# Mutating a minibinder against bacterial ImuA

The surface this binder covers is an exposed strand with hydrophobic side chains on both faces, flanked by helices and loops. It belongs to ImuA, a bacterial protein associated with translesion DNA synthesis. Nothing here has been assayed: the structures and all effects on binding are computed predictions.

Target sequence: MSALLEQLTRRQLLWRGNNQQTAYQAVATGYAELDQQLAGGFPATGLIDIQTAFGIGELRLLLPYLQQQQQHSARLLVLISPLAQPSADMLAAAGINLAQLVIISPKNNKEALWAAEQCLQSGCASAVLLWQTPIKLAQARRLQLAAEHGQASLVIFRRPHLGLSLPVNLSIKLTAHPQGLQLTVLKRKGGWPTSPFLLRMHSRWPQLCLNSQAWQTERKVG

Starting binder, 65 residues: GIKYVKEPSPGKGSLIIYTASPPKKEFYEKMKEQNPEFLDAFNVILLESENYEKDYEEALEEISK

The two are predicted to dock like this:
């Protein structure tokens, strides 16, 4: 192998496609099994697509990551259109600094997307969480550009939609499970989809799992 | 308790902010510079007490009306 080829390989110019840990800067998720499946964790910036029913624990999945973001930055955490509003007790138990929290309840979906874009573009938020369904490909691209400009992450919670692939570094699907969440990696830049696996949340969040069950019970028909 | 930044308008969305923090002041100033109409589009609610949990729940009740 020539000295030039060895130099290019050391600079990671030829082998970036087979090194899953270099596709984006990863931040630990707070769940060892998930970090292993994601080759390090969630993207530090950009869009994260989470296809899920709402109110099944999708926010709890993100709480350790968000807490870590707040420890590295004095910037805001912005929640937009959360369908099941998290209790202050849950947020505090997760170590979320409420002084860095902004909640936005827009009047409609267009305003929700606009608020997400504005908050991301500002650079004042380290993370924006948006409960939005449906979303079009062009809207997702605008949000990705805003996240890059503001050096922030955007988590989009949307209902599963076959045939719509967003231009994101990470897309996962969640389904409810009595012991936590069943999770499938649908797309990860630099890596492969996974089979579904159980992410147990009880040992990480025993109080929050009980609170989440109360939310799910209130949503079911009679 | 909670406080509206200005008189609330029916039909607007809401924006809840914990009070008196430097990130919130920087957010206000940046949003005015970036898009002056952004904050005006929302009924902005401040949470003002050391009892953030109580104020947060009060604000949720307020915006659900």
């Amino acid at each position: 192998m020539s000295a030039l080829l060895e130099q290019l390989t050391r600079r990671q110019l030829l082998w970036r496609g087979n090194n899953q840990q270099t596709a984006y800067q990863a931040v630990a998720t707070g769940y060892a099994e998930l970090d292993q499946q994601l080759a390090g964790g969630f993207p530090a910036t950009g869009l994260i697509d989470i296809q899920t029913a709402f109110g099944i624990g999708e926010l709890r999945l993100l709480l350790p990551y968000l807490q870590q973001q707040q420890q590295h930055s004095a910037r805001l955490l912005v929640l937009i259109s959360p369908l099941a509003q998290p209790s202050a007790d849950m947020l505090a138990a997760a170590g979320i600094n409420l002084a860095q929290l902004v909640i936005i309840s827009p009047k409609n979906n267009k305003e929700a997307l606009w608020a997400a874009e504005q908050c991301l573009q500002s650079g004042c938020a380290s993370a924006v969480l948006l409960w939005q369904t449906p979303i079009k490909l062009a809207q997702a691209r605008r949000l990705q550009l805003a996240a890059e400009h503001g050096q922030a992450s955007l988590v989009i919670f949307r209902r599963p939609h076959l045939g719509l692939s967003l231009p994101v570094n990470l897309s996962i699907k969640l389904t409810a499970h009595p012991q936590g969440l069943q999770l499938t990696v649908l797309k990860r830049k630099g890596g492969w989809p996974t089979s579904p696996f159980l992410l147990r949340m009880h040992s990480r969040w025993p109080q929050l799992c009980l609170n989440s069950q109360a939310w799910q019970t209130e949503r079911k028909v009679g | 308790g909670i406080k509206y930044v200005k008189e609330p308008s029916p039909g607007k969305g809401s924006l809840i902010i914990y009070t008196a923090s430097p990130p919130k002041k920087e957010f206000y100033e940046k949003m005015k510079e970036q898009n002056p109409e952004f904050l005006d589009a929302f009924n902005v609610i401040l949470l003002e007490s050391e009892n953030y949990e109580k104020d947060y729940e009060e604000a949720l009740e307020e915006i659900s009306k």

The binder's second strand pairs with the target's strand, Ser14 and Ile16 forming backbone hydrogen bonds with ImuA's Ser105 and Ile103, respectively. Its first two helices cover the target's Leu76 and the helix carrying Trp114 and Gln118, while its third lies near target Ala88. Each round mutates the parent sequence, meaning the best design up to that point.

## Round 1: K30Y

Within the binder, the K30Y change increases predicted affinity for ImuA. Lys30, in the first helix, rests against target Ser122 and Cys124, and tyrosine keeps only the Ser122 contact.

Elsewhere, binder Tyr18 and Lys24 gain hydrogen bonds to the target backbone, while binder Gln34 loses its bonds to target Gln118. The benefit may come from that wider adjustment, since the local contacts don't explain it. K30Y is carried forward.

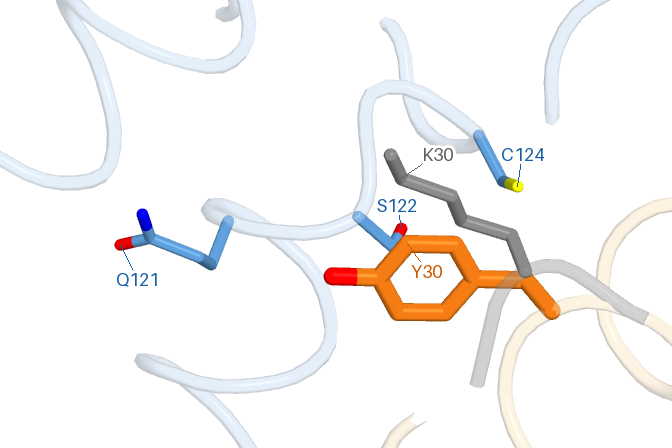
K30Y beside target Gln121, Ser122 and Cys124, with the old side chain gray, the new one orange and target residues blue. Throughout, dashed lines are the polar contacts of just the one model drawn; some don't hold up in repeat predictions, and the text doesn't count them.

## Round 2: I17M, F27R and F38R

With I17M, F27R and F38R in place, ImuA is predicted to be engaged far worse than by the parent sequence, and no reliable binding arrangement emerges. Binder Ile17 only grazes the target in the parent, but Phe27 lies against ImuA's Leu76, Cys119 and Cys124, and Phe38 against its Trp114, Ala115 and Gln118. Putting charges into these largely nonpolar patches is the likely problem, though no single mutation can be blamed.

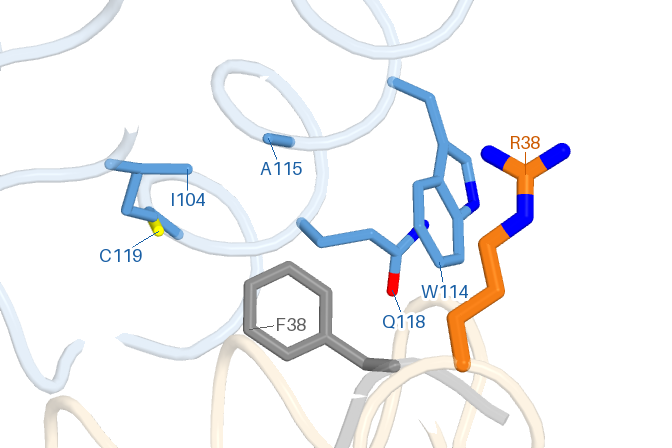
F38R laid onto the parent's pose, near target Ile104, Trp114, Ala115 and Gln118.

## Round 3: I16E

I16E is predicted to make a much worse binder. Ile16 touches target Gln85 and Ile103 and pairs with the latter's backbone. Glu16 instead pairs with target Ser105, and the binder adopts a different pose. A carboxylate probably sits poorly against ImuA's hydrophobic Ile103, upsetting the original strand alignment.

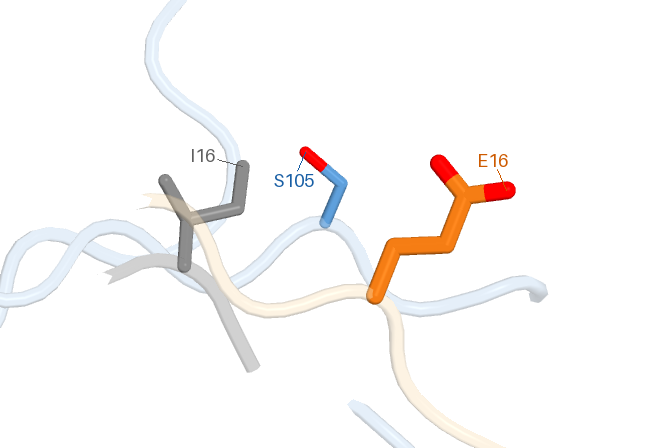
I16E near target Ser105, with the old binder laid onto the new pose.

## Round 4: L15P, N35L and F38K

For L15P, N35L and F38K, the computed consequence for complex formation is a large loss. The binder can no longer be placed with confidence. In the parent, its Leu15 contacts target Val102 and Ile104, its loop residue Asn35 hydrogen-bonds to target Gln118, and its Phe38 covers the neighboring target helix. Any of the mutations could hurt: proline disrupts strands, leucine cannot make that side-chain bond, and lysine brings charge to a nonpolar site.

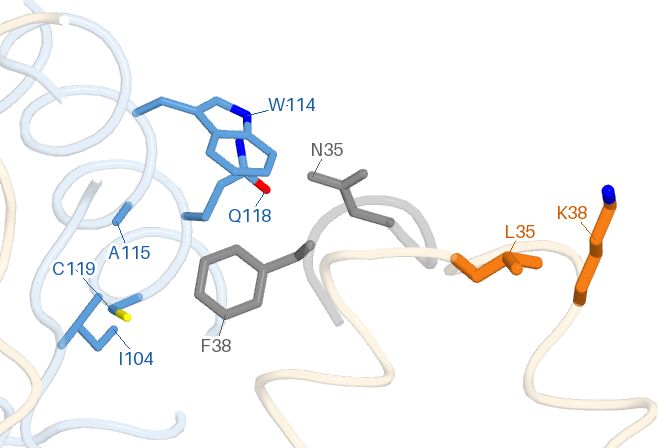
F38K and N35L laid onto the parent's pose, near target Trp114, Ala115 and Gln118.

## Round 5: S21T

The S21T change lowers the binder's modelled affinity. Both serine and threonine at this loop position touch target Ala99 and hydrogen-bond to its backbone, so the local contacts offer no explanation. Binder Tyr18 does lose its bond to the backbone of target Pro86, which may reflect a small displacement by the added methyl group.

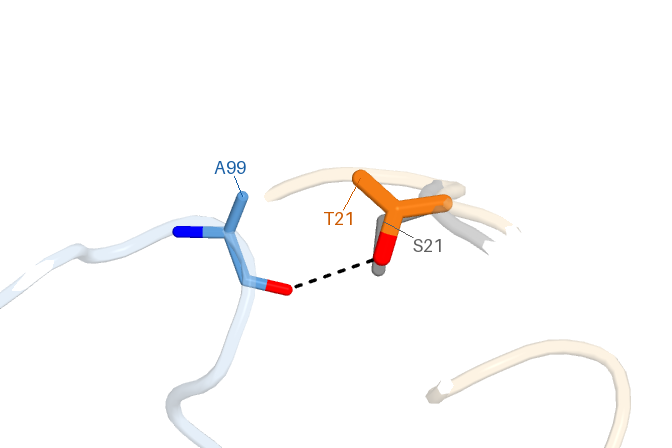
S21T beside target Ala99.

## Round 6: F42Y

With F42Y in place, predicted engagement of ImuA is worse than with the parent sequence. Phe42 reaches from a binder loop to target Ile104, Pro106, Glu111 and Trp114, whereas tyrosine retains only Ile104 and Pro106. Binder Ile16 also stops packing against target Ile103. The extra hydroxyl may keep the ring from seating as fully.

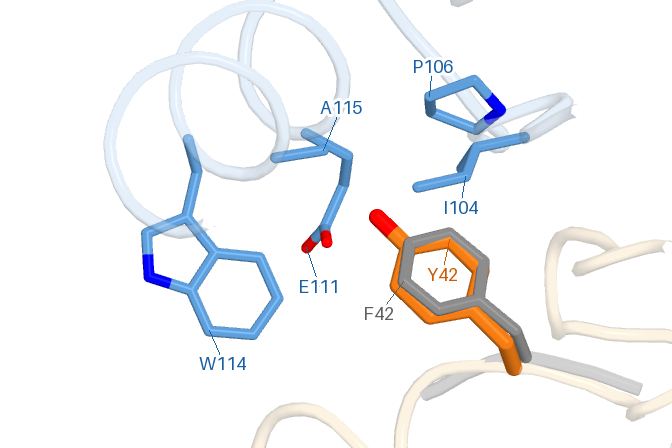
F42Y among target Ile104, Pro106, Glu111 and Trp114.

## Round 7: S14Q, F27H and Y30T

Together, S14Q, F27H and Y30T give what is expected to be a far worse binder. Gln14 preserves the backbone bond to target Ser105. His27 keeps target Leu76 but trades ImuA's Cys119 and Cys124 for its Arg75 and a bond to the Ala74 backbone. Thr30 scarcely reaches target Ser122, where tyrosine made steady contact. A looser hold by the first helix is a plausible cause, although the effects aren't separated.

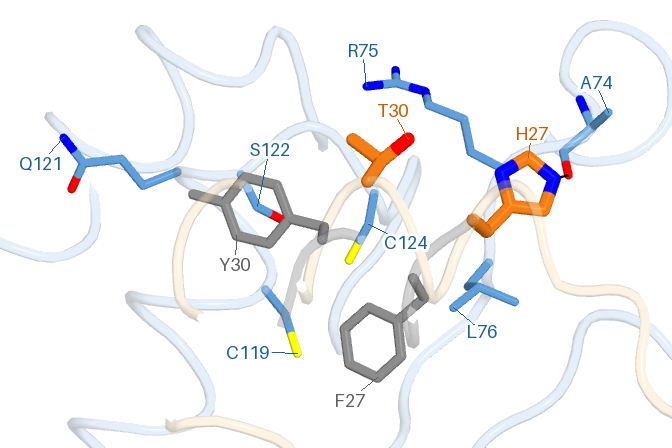
F27H and Y30T with target Ala74, Arg75, Leu76, Cys119, Ser122 and Cys124.

## Round 8: S14A

S14A makes essentially no difference to predicted complex formation. Alanine forms the same backbone hydrogen bond with target Ser105 as serine, while some contacts around binder Tyr18 are exchanged. This suggests that position 14 works through its main chain and can spare the hydroxyl. The parent sequence keeps serine.

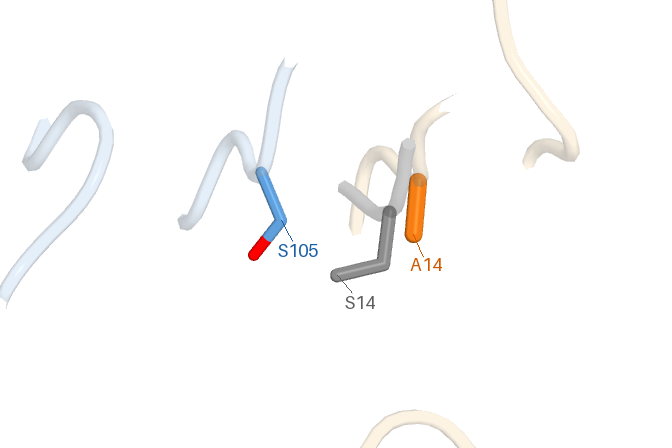
S14A beside target Ser105.

## Round 9: S14P

Within the binder, S14P sharply decreases predicted affinity. Where Ser14 paired with target Ser105, there is now no dependable pose to inspect. Proline lacks an amide hydrogen and restricts backbone geometry, so it probably spoils the strand pairing that both serine and alanine support.

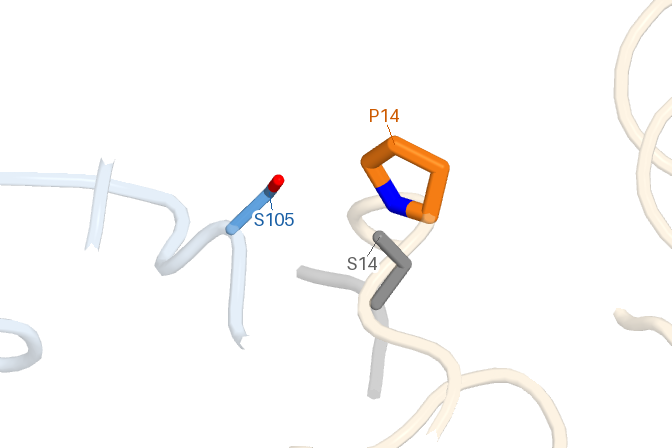
S14P laid onto the parent's pose, beside target Ser105.

## Round 10: L15W

With L15W, the target is expected to be engaged much less well than by the parent sequence. Leu15 fits against Val102 and Ile104 on one face of ImuA's strand, while the variant finds no convincing placement. Tryptophan is hydrophobic too, so its bulk is the likely obstacle: the indole may hold the strands apart.

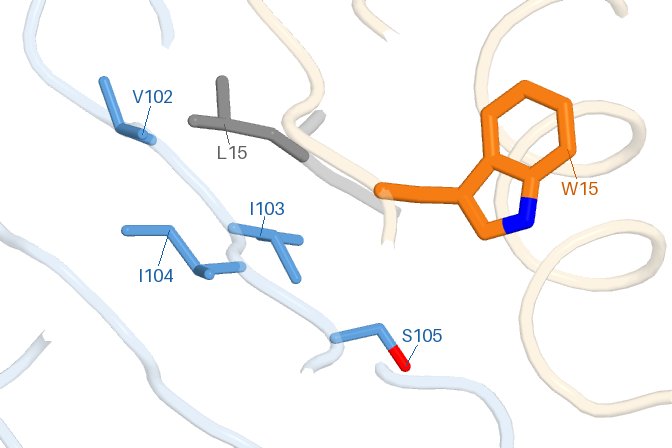
L15W with target Val102, Ile103, Ile104 and Ser105.

## Round 11: G11N, I16Y and P23A

The combination of G11N, I16Y and P23A is predicted to be roughly neutral and is not kept. Binder position 11 still only brushes target Lys107. Tyr16 maintains both backbone pairing and packing with target Ile103, and Ala23 touches target Leu76 as proline did. Set beside I16E, this suggests that position 16 accepts different shapes if they offer a nonpolar face, though the mutations could be offsetting one another.

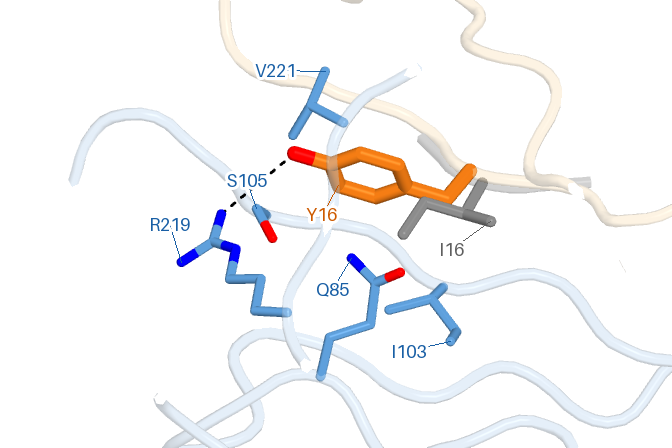
I16Y near target Gln85, Ile103 and Ser105.

## Round 12: F38W

The modelled effect of F38W on complex formation is a large loss. Tryptophan retains this second-helix position's contacts with target Trp114, Ala115 and Gln118 and adds Ile104 and Cys119. However, binder Ile16 loses its packing with target Ile103, and binder Tyr18 lets go of target Pro86 and Ala88. The larger ring may gain local contact at the expense of the fit along the strand.

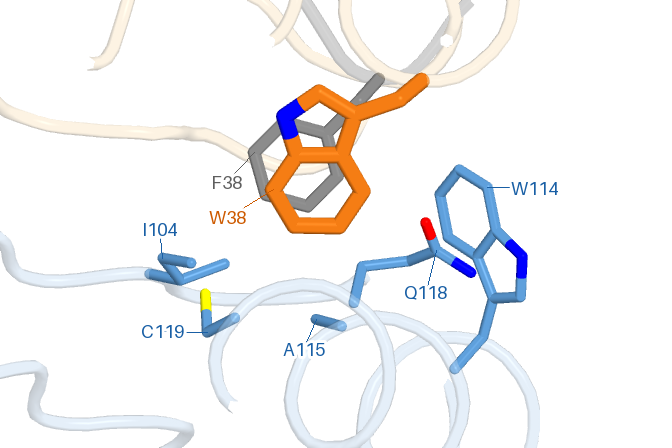
F38W among target Ile104, Trp114, Ala115, Gln118 and Cys119.

## Round 13: S14Q, L15D and P23I

The S14Q, L15D and P23I changes greatly reduce computed affinity. The pose shifts, binder positions 14 and 15 lose steady contact, and Ile16 no longer pairs with target Ile103. Ile23 extends beyond target Leu76 to Ala74, Arg75 and Cys124.

Since Gln14 kept its backbone bond in round 7, the leading suspect is Asp15, a charge replacing the leucine that covered target Val102 and Ile104. It is not tested alone, however.

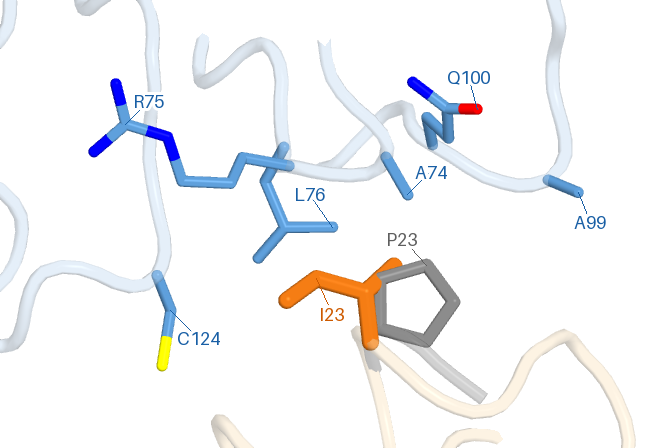
P23I with target Ala74, Arg75, Leu76 and Cys124.

## Round 14: G11D, Y18P and Y30K

With G11D, Y18P and Y30K in place, ImuA is predicted to be engaged better than by the parent sequence. Asp11, like glycine, hardly contacts target Lys107, although their opposite charges might attract. Pro18 gives up tyrosine's contacts with target Pro86, Ala88, Leu101 and Ile103 and settles against Ala99. Proline may be acceptable here because it lies beyond the paired stretch at binder positions 14 to 16.

Y30K restores the starting lysine and its contact with target Cys124. Binder Gln34 regains its bonds to target Gln118, and binder Ile17 meets target Val102 as binder Lys24 withdraws. The credit cannot be divided among the mutations, and all three are carried forward.

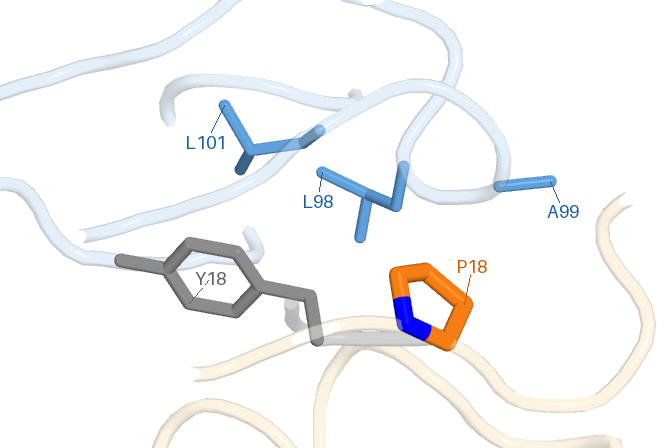
Y18P near target Leu98, Ala99 and Leu101, with the old binder laid onto the new pose.

## Round 15: M31I

M31I is probably a neutral change, according to the prediction. Either side chain reaches from the first helix to target Gln118, although binder Phe42 loses touch with target Trp114 in the variant. Another medium-sized hydrophobic residue appears to serve about as well, and methionine stays.

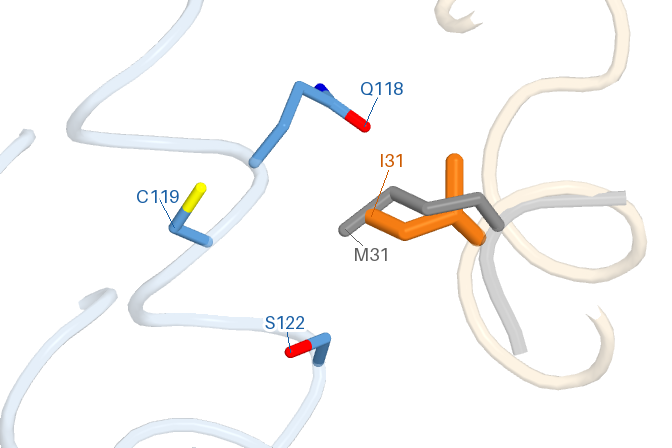
M31I near target Gln118, Cys119 and Ser122.

## Round 16: S64K

S64K has no appreciable consequence for computed complex formation. Neither serine nor lysine at this end of the binder's third helix makes lasting contact with ImuA, which probably explains why the added charge matters so little. The mutation is not retained.

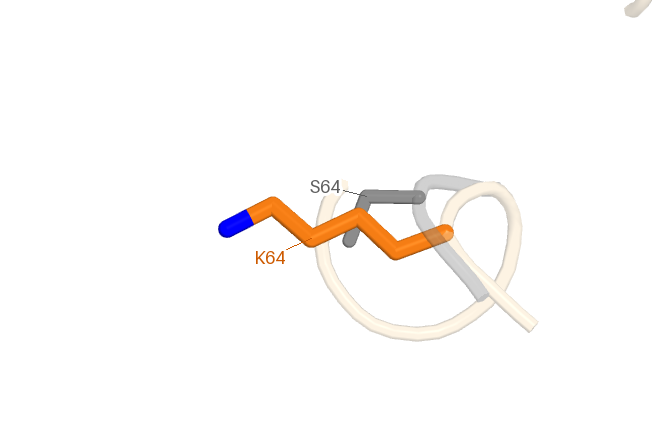
S64K, with no target residue close enough to be drawn.

## Round 17: K30M, F38Y and F42M

Within the binder, K30M, F38Y and F42M cause a steep fall in predicted affinity and leave no trustworthy pose. In the parent, Lys30 contacts target Ser122 and Cys124, while the binder's Phe38 and Phe42 both meet target Trp114. Changing both rings plausibly disrupts that cluster, consistent with rounds 6 and 12, but K30M may also contribute.

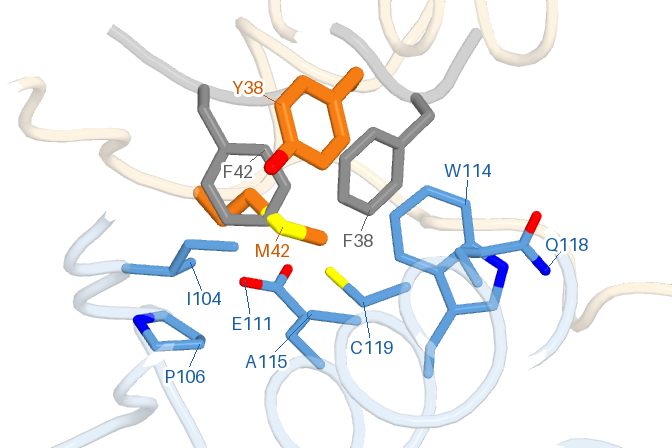
F42M and F38Y with target Ile104, Glu111, Trp114, Ala115 and Gln118.

## The best design

The round 14 variant ranks highest: GIKYVKEPSPDKGSLIIPTASPPKKEFYEKMKEQNPEFLDAFNVILLESENYEKDYEEALEEISK

Its modelled interface is confident, and its predicted binding is far better than that of the start. Because position 30 returns to lysine, the only net mutations are G11D and Y18P, whose separate contributions are unknown.

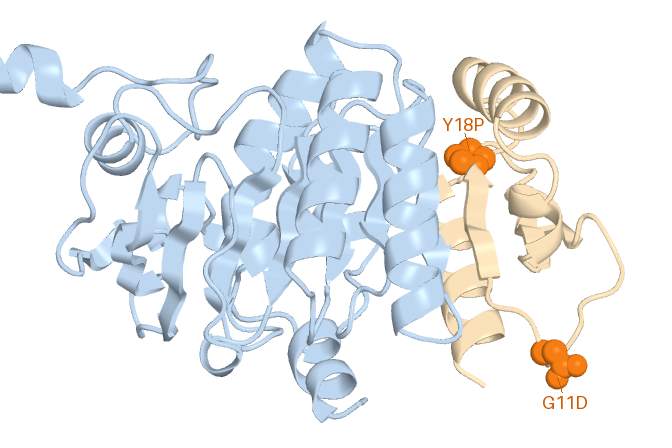
The whole final complex, with ImuA pale blue, the binder pale orange and side chains that differ from the start as orange spheres.

## What ImuA wants from a binder

The predictions favor a binder strand whose positions 14 and 16 pair with target Ser105 and Ile103. Serine or alanine works at 14, leucine is preferred at 15 against target Val102 and Ile104, and 16 suits isoleucine or, apparently, tyrosine. They disfavor proline at 14, tryptophan at 15 and glutamate at 16, and probably proline or aspartate at 15 too.

Beside the strand, they favor phenylalanine at binder positions 38 and 42, around target Trp114, where even other aromatics fare worse. Phenylalanine also looks preferable at 27, against target Leu76 and Cys119, and positive charge looks best avoided at 27 and 38, though that evidence comes from combined mutations.

At the rim, the predictions favor serine over threonine at binder position 21, and Asp11 together with Pro18. Position 31 tolerates methionine or isoleucine, and position 64 serine or lysine. Overall, they reward side chains that fit while leaving the strand pairing undisturbed.